The surface this binder covers is a helical face of an RNA polymerase sigma-70 region 4 domain-containing protein, where a hydrophobic strip runs between charged and polar side chains. The binder is a 64-residue minibinder with two helices joined by a loop. All structures and outcomes here are computer predictions, untested by experiment.

Target: MKNTYQLELNKIENKLVVGSAKLLSKVAEAVNDLQNKKPSTKEKQNLLEEIKVGLKAYQELEVLKLHFKGVPNKTIAIDFGLSEARISQLLKKTKAEWLK

Starting binder: MKKKSSAAMLTEILELIERLENNAAATKAKKKAKKPKKGGKDDNDAEINYLLKMLKKVLKSAAA

Predicted starting complex, target first:
Amino acid sequence: MKNTYQLELNKIENKLVVGSAKLLSKVAEAVNDLQNKKPSTKEKQNLLEEIKVGLKAYQELEVLKLHFKGVPNKTIAIDFGLSEARISQLLKKTKAEWLK
Amino acid sequence: MKKKSSAAMLTEILELIERLENNAAATKAKKKAKKPKKGGKDDNDAEINYLLKMLKKVLKSAAA
């Protein structure tokens, strides 16, 4: 049997993968509507907001995934093109939401 | 070096969406300063097409 620490890490990773897939699915639906539904200008704005919200949540989970792998905040910041302070904020938020 | 990571594309997409939202709010100011040259076509359509292209790349990368 694998040790308890490795089992907890696997559970967290699976939760993040499932959460990321749900968020991307919502984004894909909004993208499809933009392309195929011929939305009005207001409908385009609403769809863009849905995409923004979903991608922001996805970004937070991807940052947490890298943190979980032991990647330093400075490296994550460079990879995402964000400030180190922003990465720290995102990690604080996502840890509170996903690891409790 | 040639390929952007999906992480960098994610940030670029979010910045593009915010610019599109700001353009919708600032349309009055843009009309005053500059009109589209070609047939009055909405500039947002071109940016939305670029956004869709980038989003498809991110979604494809995530699905792999």

Initially, the binder's first helix lays Leu10, Leu14 and Ile17 along the target from Leu48 to Gln59, while its second covers the target from Leu24 to Gln35. Each mutant is built on the current lead, the best binder so far, and compared with it.

The first mutant has glutamine in place of Glu21 and glutamate in place of Ile48, and is predicted to improve binding. Glu21 forms a salt bridge with the target's Lys52 but sits near its Glu49, a like charge. Neutral glutamine hydrogen-bonds to both. On the second helix, Glu48 turns a glancing contact into a salt bridge with the target's Lys44. Either change could help, and both carry forward.

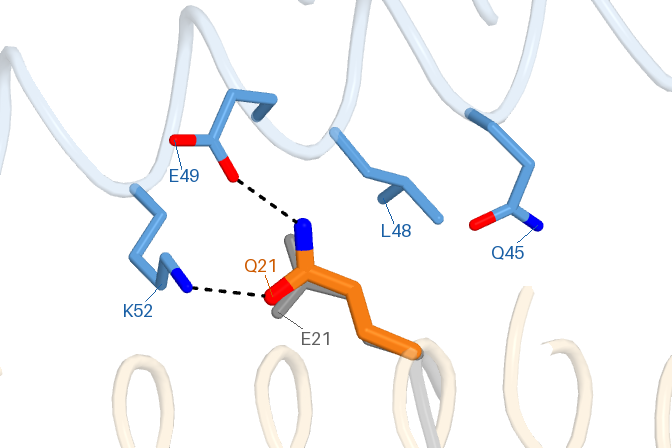
Glutamine in place of Glu21 near target Gln45, Leu48, Glu49 and Lys52, with the old side chain gray, the new one orange and the target blue. Dashes in these pictures mark polar contacts in a single prediction; the discussion ignores those that don't recur across predictions.

For aspartate in place of Ile17 and tryptophan in place of Leu55, the prediction is a major setback. The original residues both pack against the target's Ile51 and its neighbors, and the mutant cannot be placed reliably. Burying a charge or crowding the strip with a double ring could each explain this.

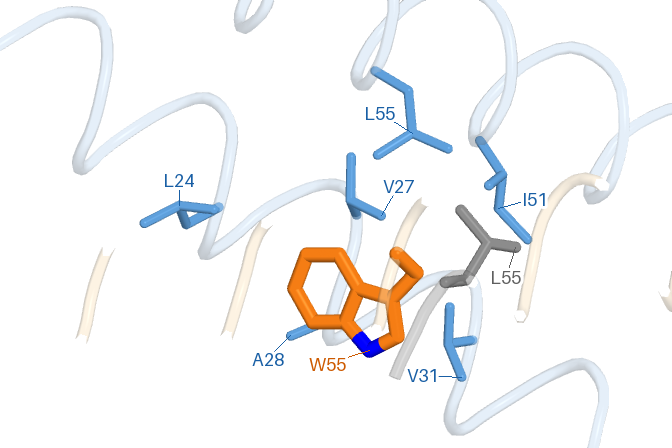
Tryptophan in place of Leu55, with target Val27, Val31, Ile51 and Leu55.

I'd call phenylalanine in place of Ala7, with arginine in place of Ala8, neutral for predicted binding. Phe7 keeps alanine's contacts with the target's Asp79 and Phe80 and adds its Glu62. Arg8 trades a backbone hydrogen bond with the target's Asp79 for a bond to its Ile78 backbone. The lead stands.

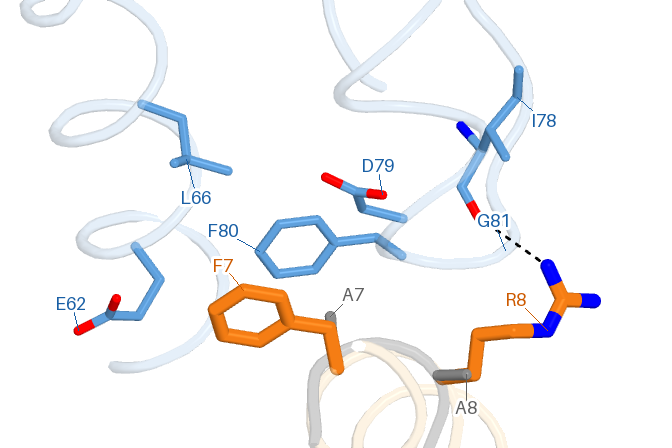
Phenylalanine in place of Ala7 and arginine in place of Ala8, near target Glu62, Ile78, Asp79 and Phe80.

Introducing arginine in place of Ala8 and isoleucine in place of Ala24 is expected to raise binding. Arg8 now bonds to the backbones of the target's Ile78 and Asp79 and rests on its Gly81. Where alanine only grazes the target's Gln45, the longer Ile24 packs against that residue and its Lys44. Binder Leu20 and Gln21 also gain contacts, though Glu18 loses a salt bridge. Both mutations join the lead.

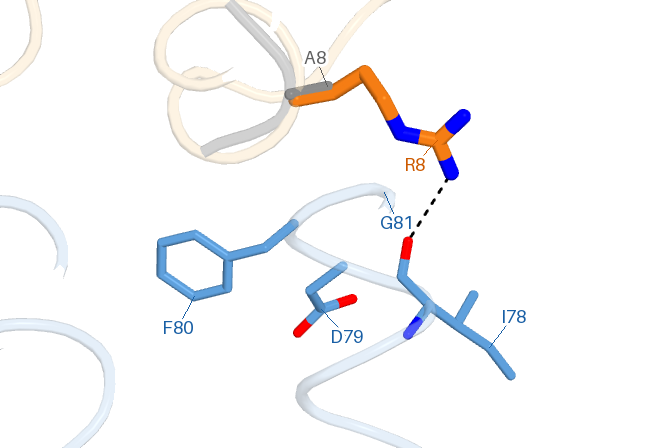
Arginine in place of Ala8, beside target Ile78, Asp79 and Gly81.

With glutamate in place of Arg8, tyrosine in place of Ile17 and tyrosine in place of Leu51, the binder is predicted to stick about as well as the current lead. Tyr17 keeps isoleucine's packing, reaches the target's Leu55 and hydrogen-bonds to its Leu48 backbone. However, Glu8 and Tyr51 make no lasting contact, and binder Thr11 loses its hydrogen bonds. Gains and losses may cancel, and nothing is kept.

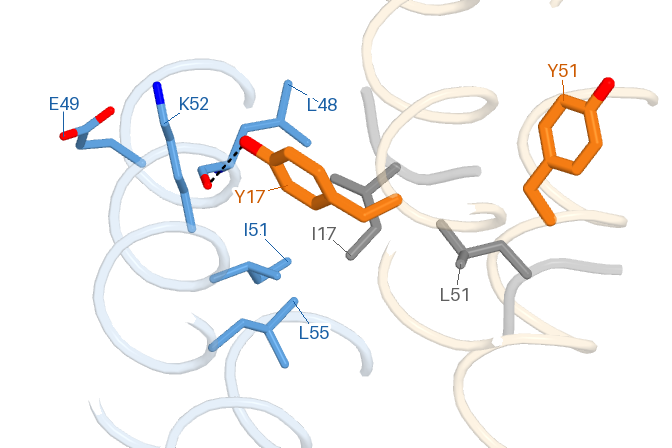
Tyrosine in place of Ile17 and of Leu51, overlaid near target Leu48, Ile51, Lys52 and Leu55.

The computed outcome for lysine in place of Glu18 and leucine in place of Ala62 is a wash. Position 18 only brushes the target's Lys52 with either charge. Leu62 adds the target's Tyr58 to alanine's contact with its Leu24, without evident benefit.

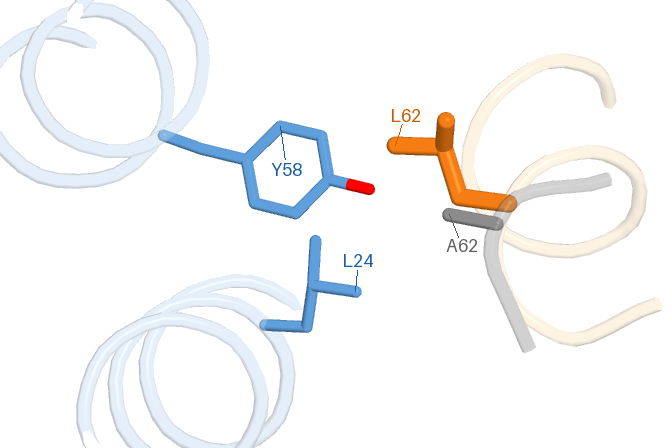
Leucine in place of Ala62, beside target Leu24 and Tyr58.

What tyrosine in place of Leu51 and valine in place of Ala62 do to predicted binding is reduce it. Tyr51 now packs on the target's Leu34 and Leu48, and Val62 adds its Tyr58, while binder Ile17 loses the target's Ile51. The contacts don't clearly explain the drop, and the mutant is set aside.

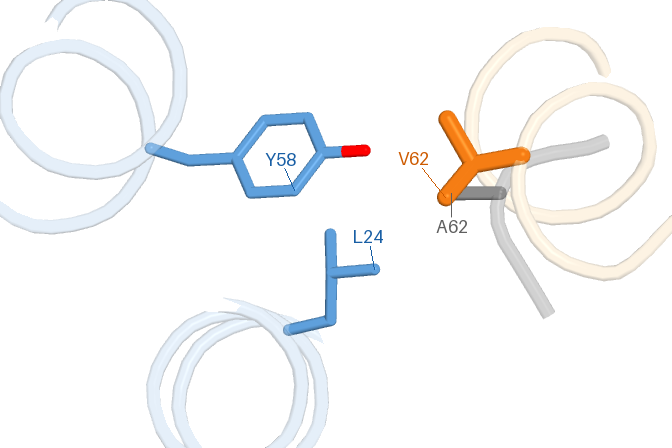
Valine in place of Ala62, beside target Leu24 and Tyr58.

For glutamate in place of Lys28 and phenylalanine in place of Val58, the prediction is an improvement. Neither original residue has a lasting target contact. Glu28 now rests on the target's Thr41, and Phe58 reaches its Leu24, Leu55 and Tyr58. The ring plausibly covers hydrophobic surface that valine is too short to reach, though its share of the gain is unknown. This becomes the current lead.

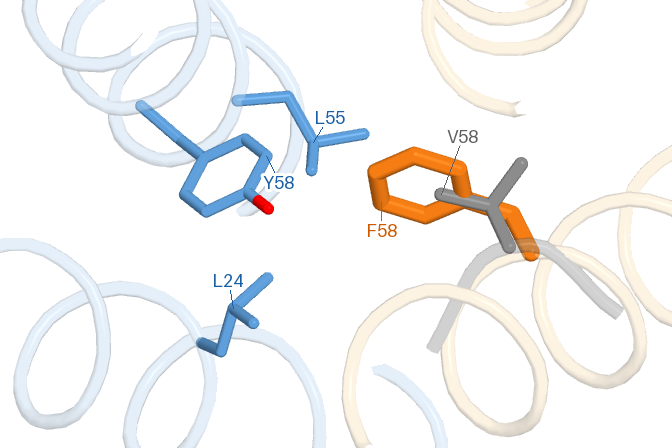
Phenylalanine in place of Val58, among target Leu24, Leu55 and Tyr58.

I'd call arginine in place of Glu18, with phenylalanine in place of Leu55, neutral in the model. Arg18 stays clear of the target. Phe55 keeps the target's Val31 and exchanges its Ile51 for its Val27, Ala28 and Leu55, but binder Leu52, Lys56 and Phe58 each lose a contact. The ring seems to redistribute packing without improving it.

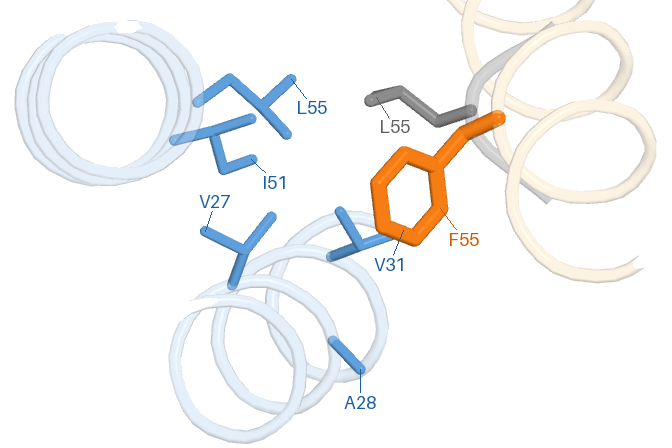
Phenylalanine in place of Leu55, near target Val27, Ala28, Val31 and Leu55.

Introducing arginine in place of Ile13, glutamate in place of Leu14 and glutamine in place of Glu48 is expected to lower binding sharply. No dependable complex emerges. In the lead, Ile13 skims the target's Leu55, Leu14 packs on its Lys52, Leu55 and Lys56, and Glu48 pairs with its Lys44. Placing charges on the hydrophobic face is a likely culprit, but losing the salt bridge may contribute.

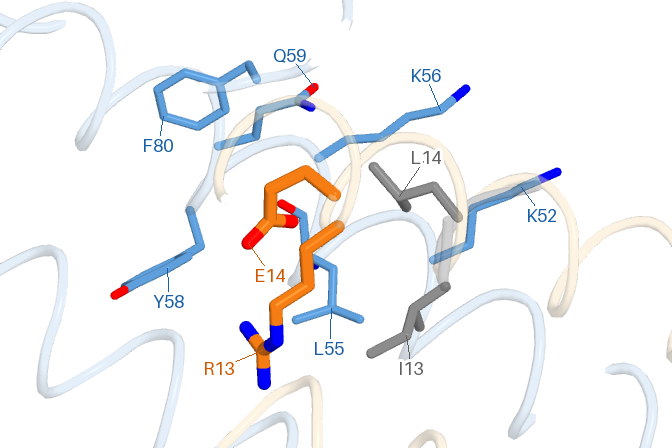
Arginine in place of Ile13 and glutamate in place of Leu14, laid onto the earlier pose near target Lys52, Leu55 and Lys56.

With arginine in place of both Lys3 and Lys4, and lysine in place of Pro36, the binder is predicted to stick better than the current lead. None of the original residues holds on to the target. Now Arg3 packs on the target's Leu66 and Arg4 forms a salt bridge with its Asp79, perhaps helped by arginine's longer reach and broad charged tip. Lys36, in the loop, makes no steady contact. All three carry forward.

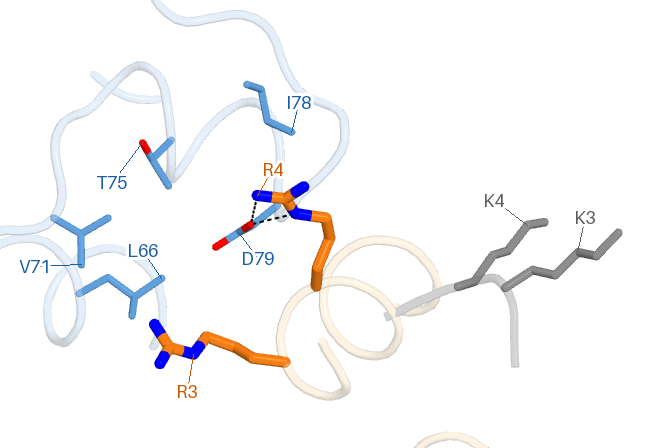
Arginine in place of Lys3 and of Lys4, overlaid near target Leu66 and Asp79.

The computed outcome for isoleucine in place of Leu14 and asparagine in place of Lys56 is a wash. Ile14 keeps the target's Leu55 and Lys56 but loses its Lys52. Asn56 hydrogen-bonds to the target's Gln35, where lysine packs.

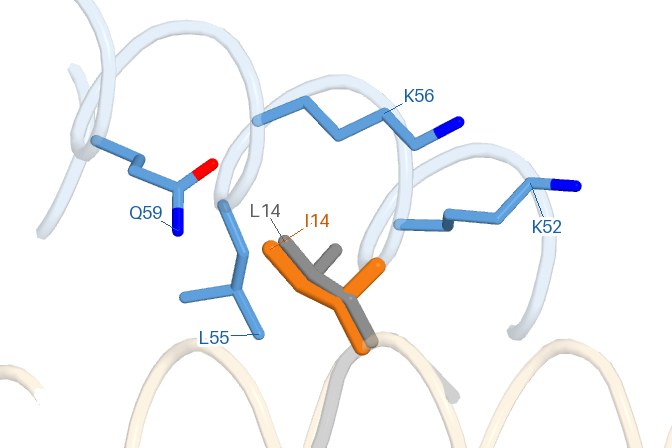
Isoleucine in place of Leu14, near target Lys52, Leu55 and Lys56.

Phenylalanine in place of Ala7 and asparagine in place of Lys56 do essentially nothing to predicted binding. The ring again reaches the target's Glu62, and the amide bonds to its Gln35. Such polar contacts may do little more than replace those made with water.

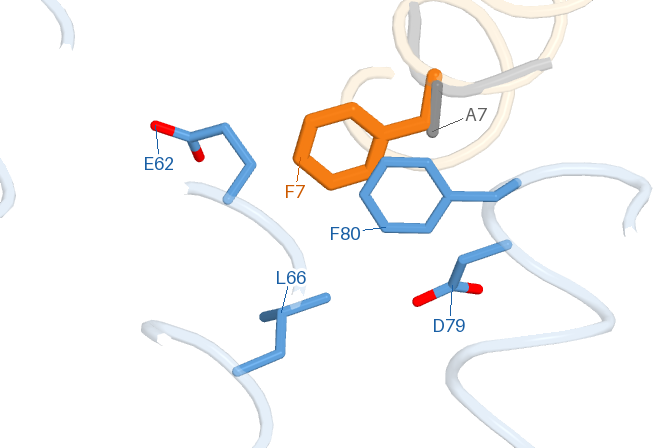
Phenylalanine in place of Ala7, near target Glu62, Asp79 and Phe80.

For isoleucine in place of Leu14 and aspartate in place of Tyr50, the prediction is a neutral change. Ile14 still covers the target's Leu55, and position 50 stays off the interface with either side chain.

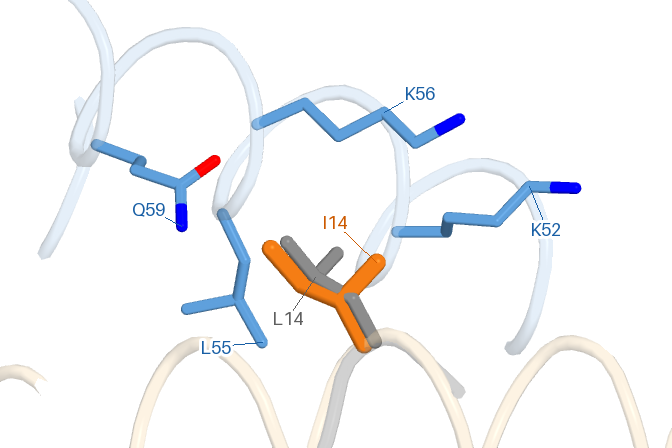
Isoleucine in place of Leu14, beside target Leu55 and Lys56.

I'd call phenylalanine in place of Ala7, isoleucine in place of Leu14 and arginine in place of Ala46 neutral for modelled binding. Phe7 gains the target's Glu62, Ile14 gives up its Lys52, and position 46 remains out of contact.

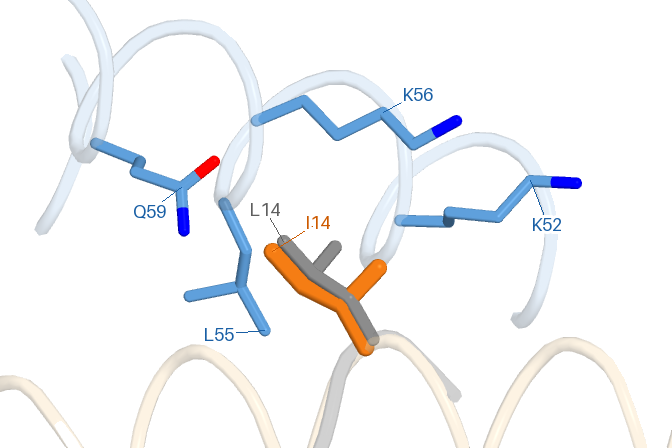
Isoleucine in place of Leu14, with target Lys52, Leu55, Lys56 and Gln59.

Introducing isoleucine in place of Leu52 and asparagine in place of Lys56 is expected to leave binding intact. Ile52 packs on the target's Leu34 and Gln35 as leucine does, and Asn56 again turns packing on that glutamine into a hydrogen bond.

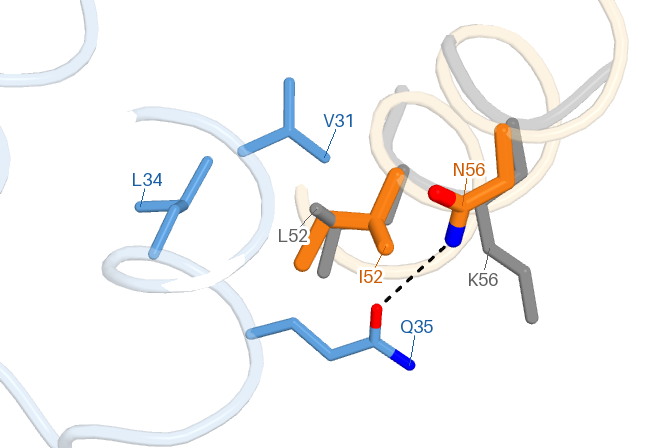
Isoleucine in place of Leu52 and asparagine in place of Lys56, near target Leu34 and Gln35.

With phenylalanine in place of Ala7 and isoleucine in place of Leu14, the binder is predicted to stick as well as the current lead. It again gains the target's Glu62 and loses packing on its Lys52, so the lead stands.

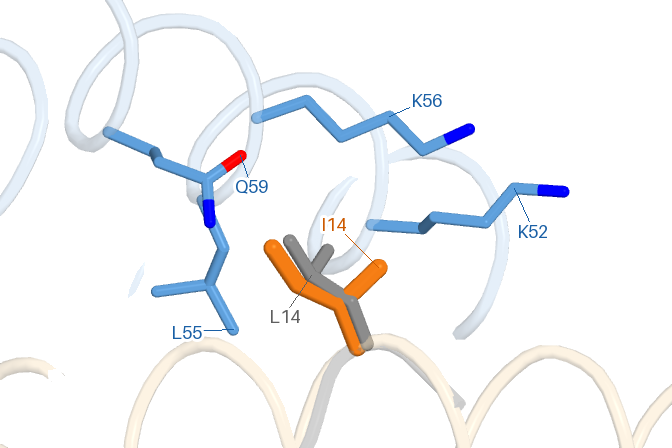
Isoleucine in place of Leu14, among target Lys52, Leu55 and Lys56.

The best design therefore carries Arg3, Arg4, Arg8, Gln21, Ile24, Glu28, Lys36, Glu48 and Phe58. It has a confidently modelled interface and is predicted to bind far better than the starting design.

Final binder: MKRRSSARMLTEILELIERLQNNIAATEAKKKAKKKKKGGKDDNDAEENYLLKMLKKFLKSAAA

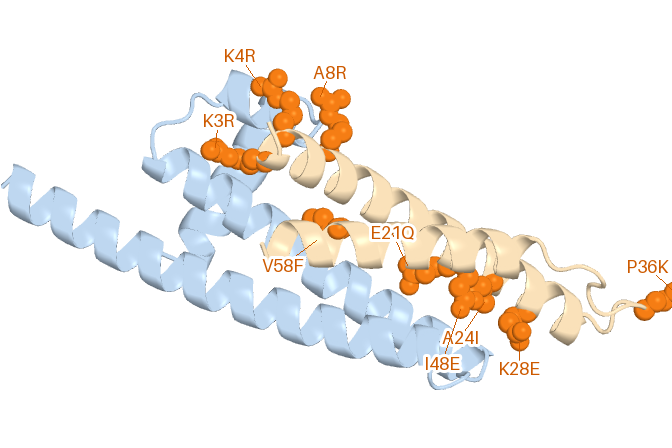
The final complex, with the target pale blue, the binder pale orange and the mutated side chains as orange spheres.

For this target, the predictions favor hydrophobic residues at binder positions 10, 14, 17, 52, 55 and 59, covering the strip around the target's Val31, Leu48, Ile51 and Leu55. Isoleucine at 14 or 52, tyrosine at 17 and phenylalanine at 55 appear tolerated. Isoleucine at 24 and phenylalanine at 58 extend the packing.

Around the rim, they favor matched polar groups on the binder: glutamine at 21 between the target's Glu49 and Lys52, glutamate at 48 facing its Lys44 and at 28 near its Thr41, and arginines at 3, 4 and 8 around its Leu66 and Asp79. These arrive in combinations, so their individual worth is uncertain.

They disfavor the combinations that put charge at binder positions 13, 14 or 17, or tryptophan at 55, as well as Tyr51 paired with Val62. Extra bulk at 7 or 62 brings more contact but no predicted gain.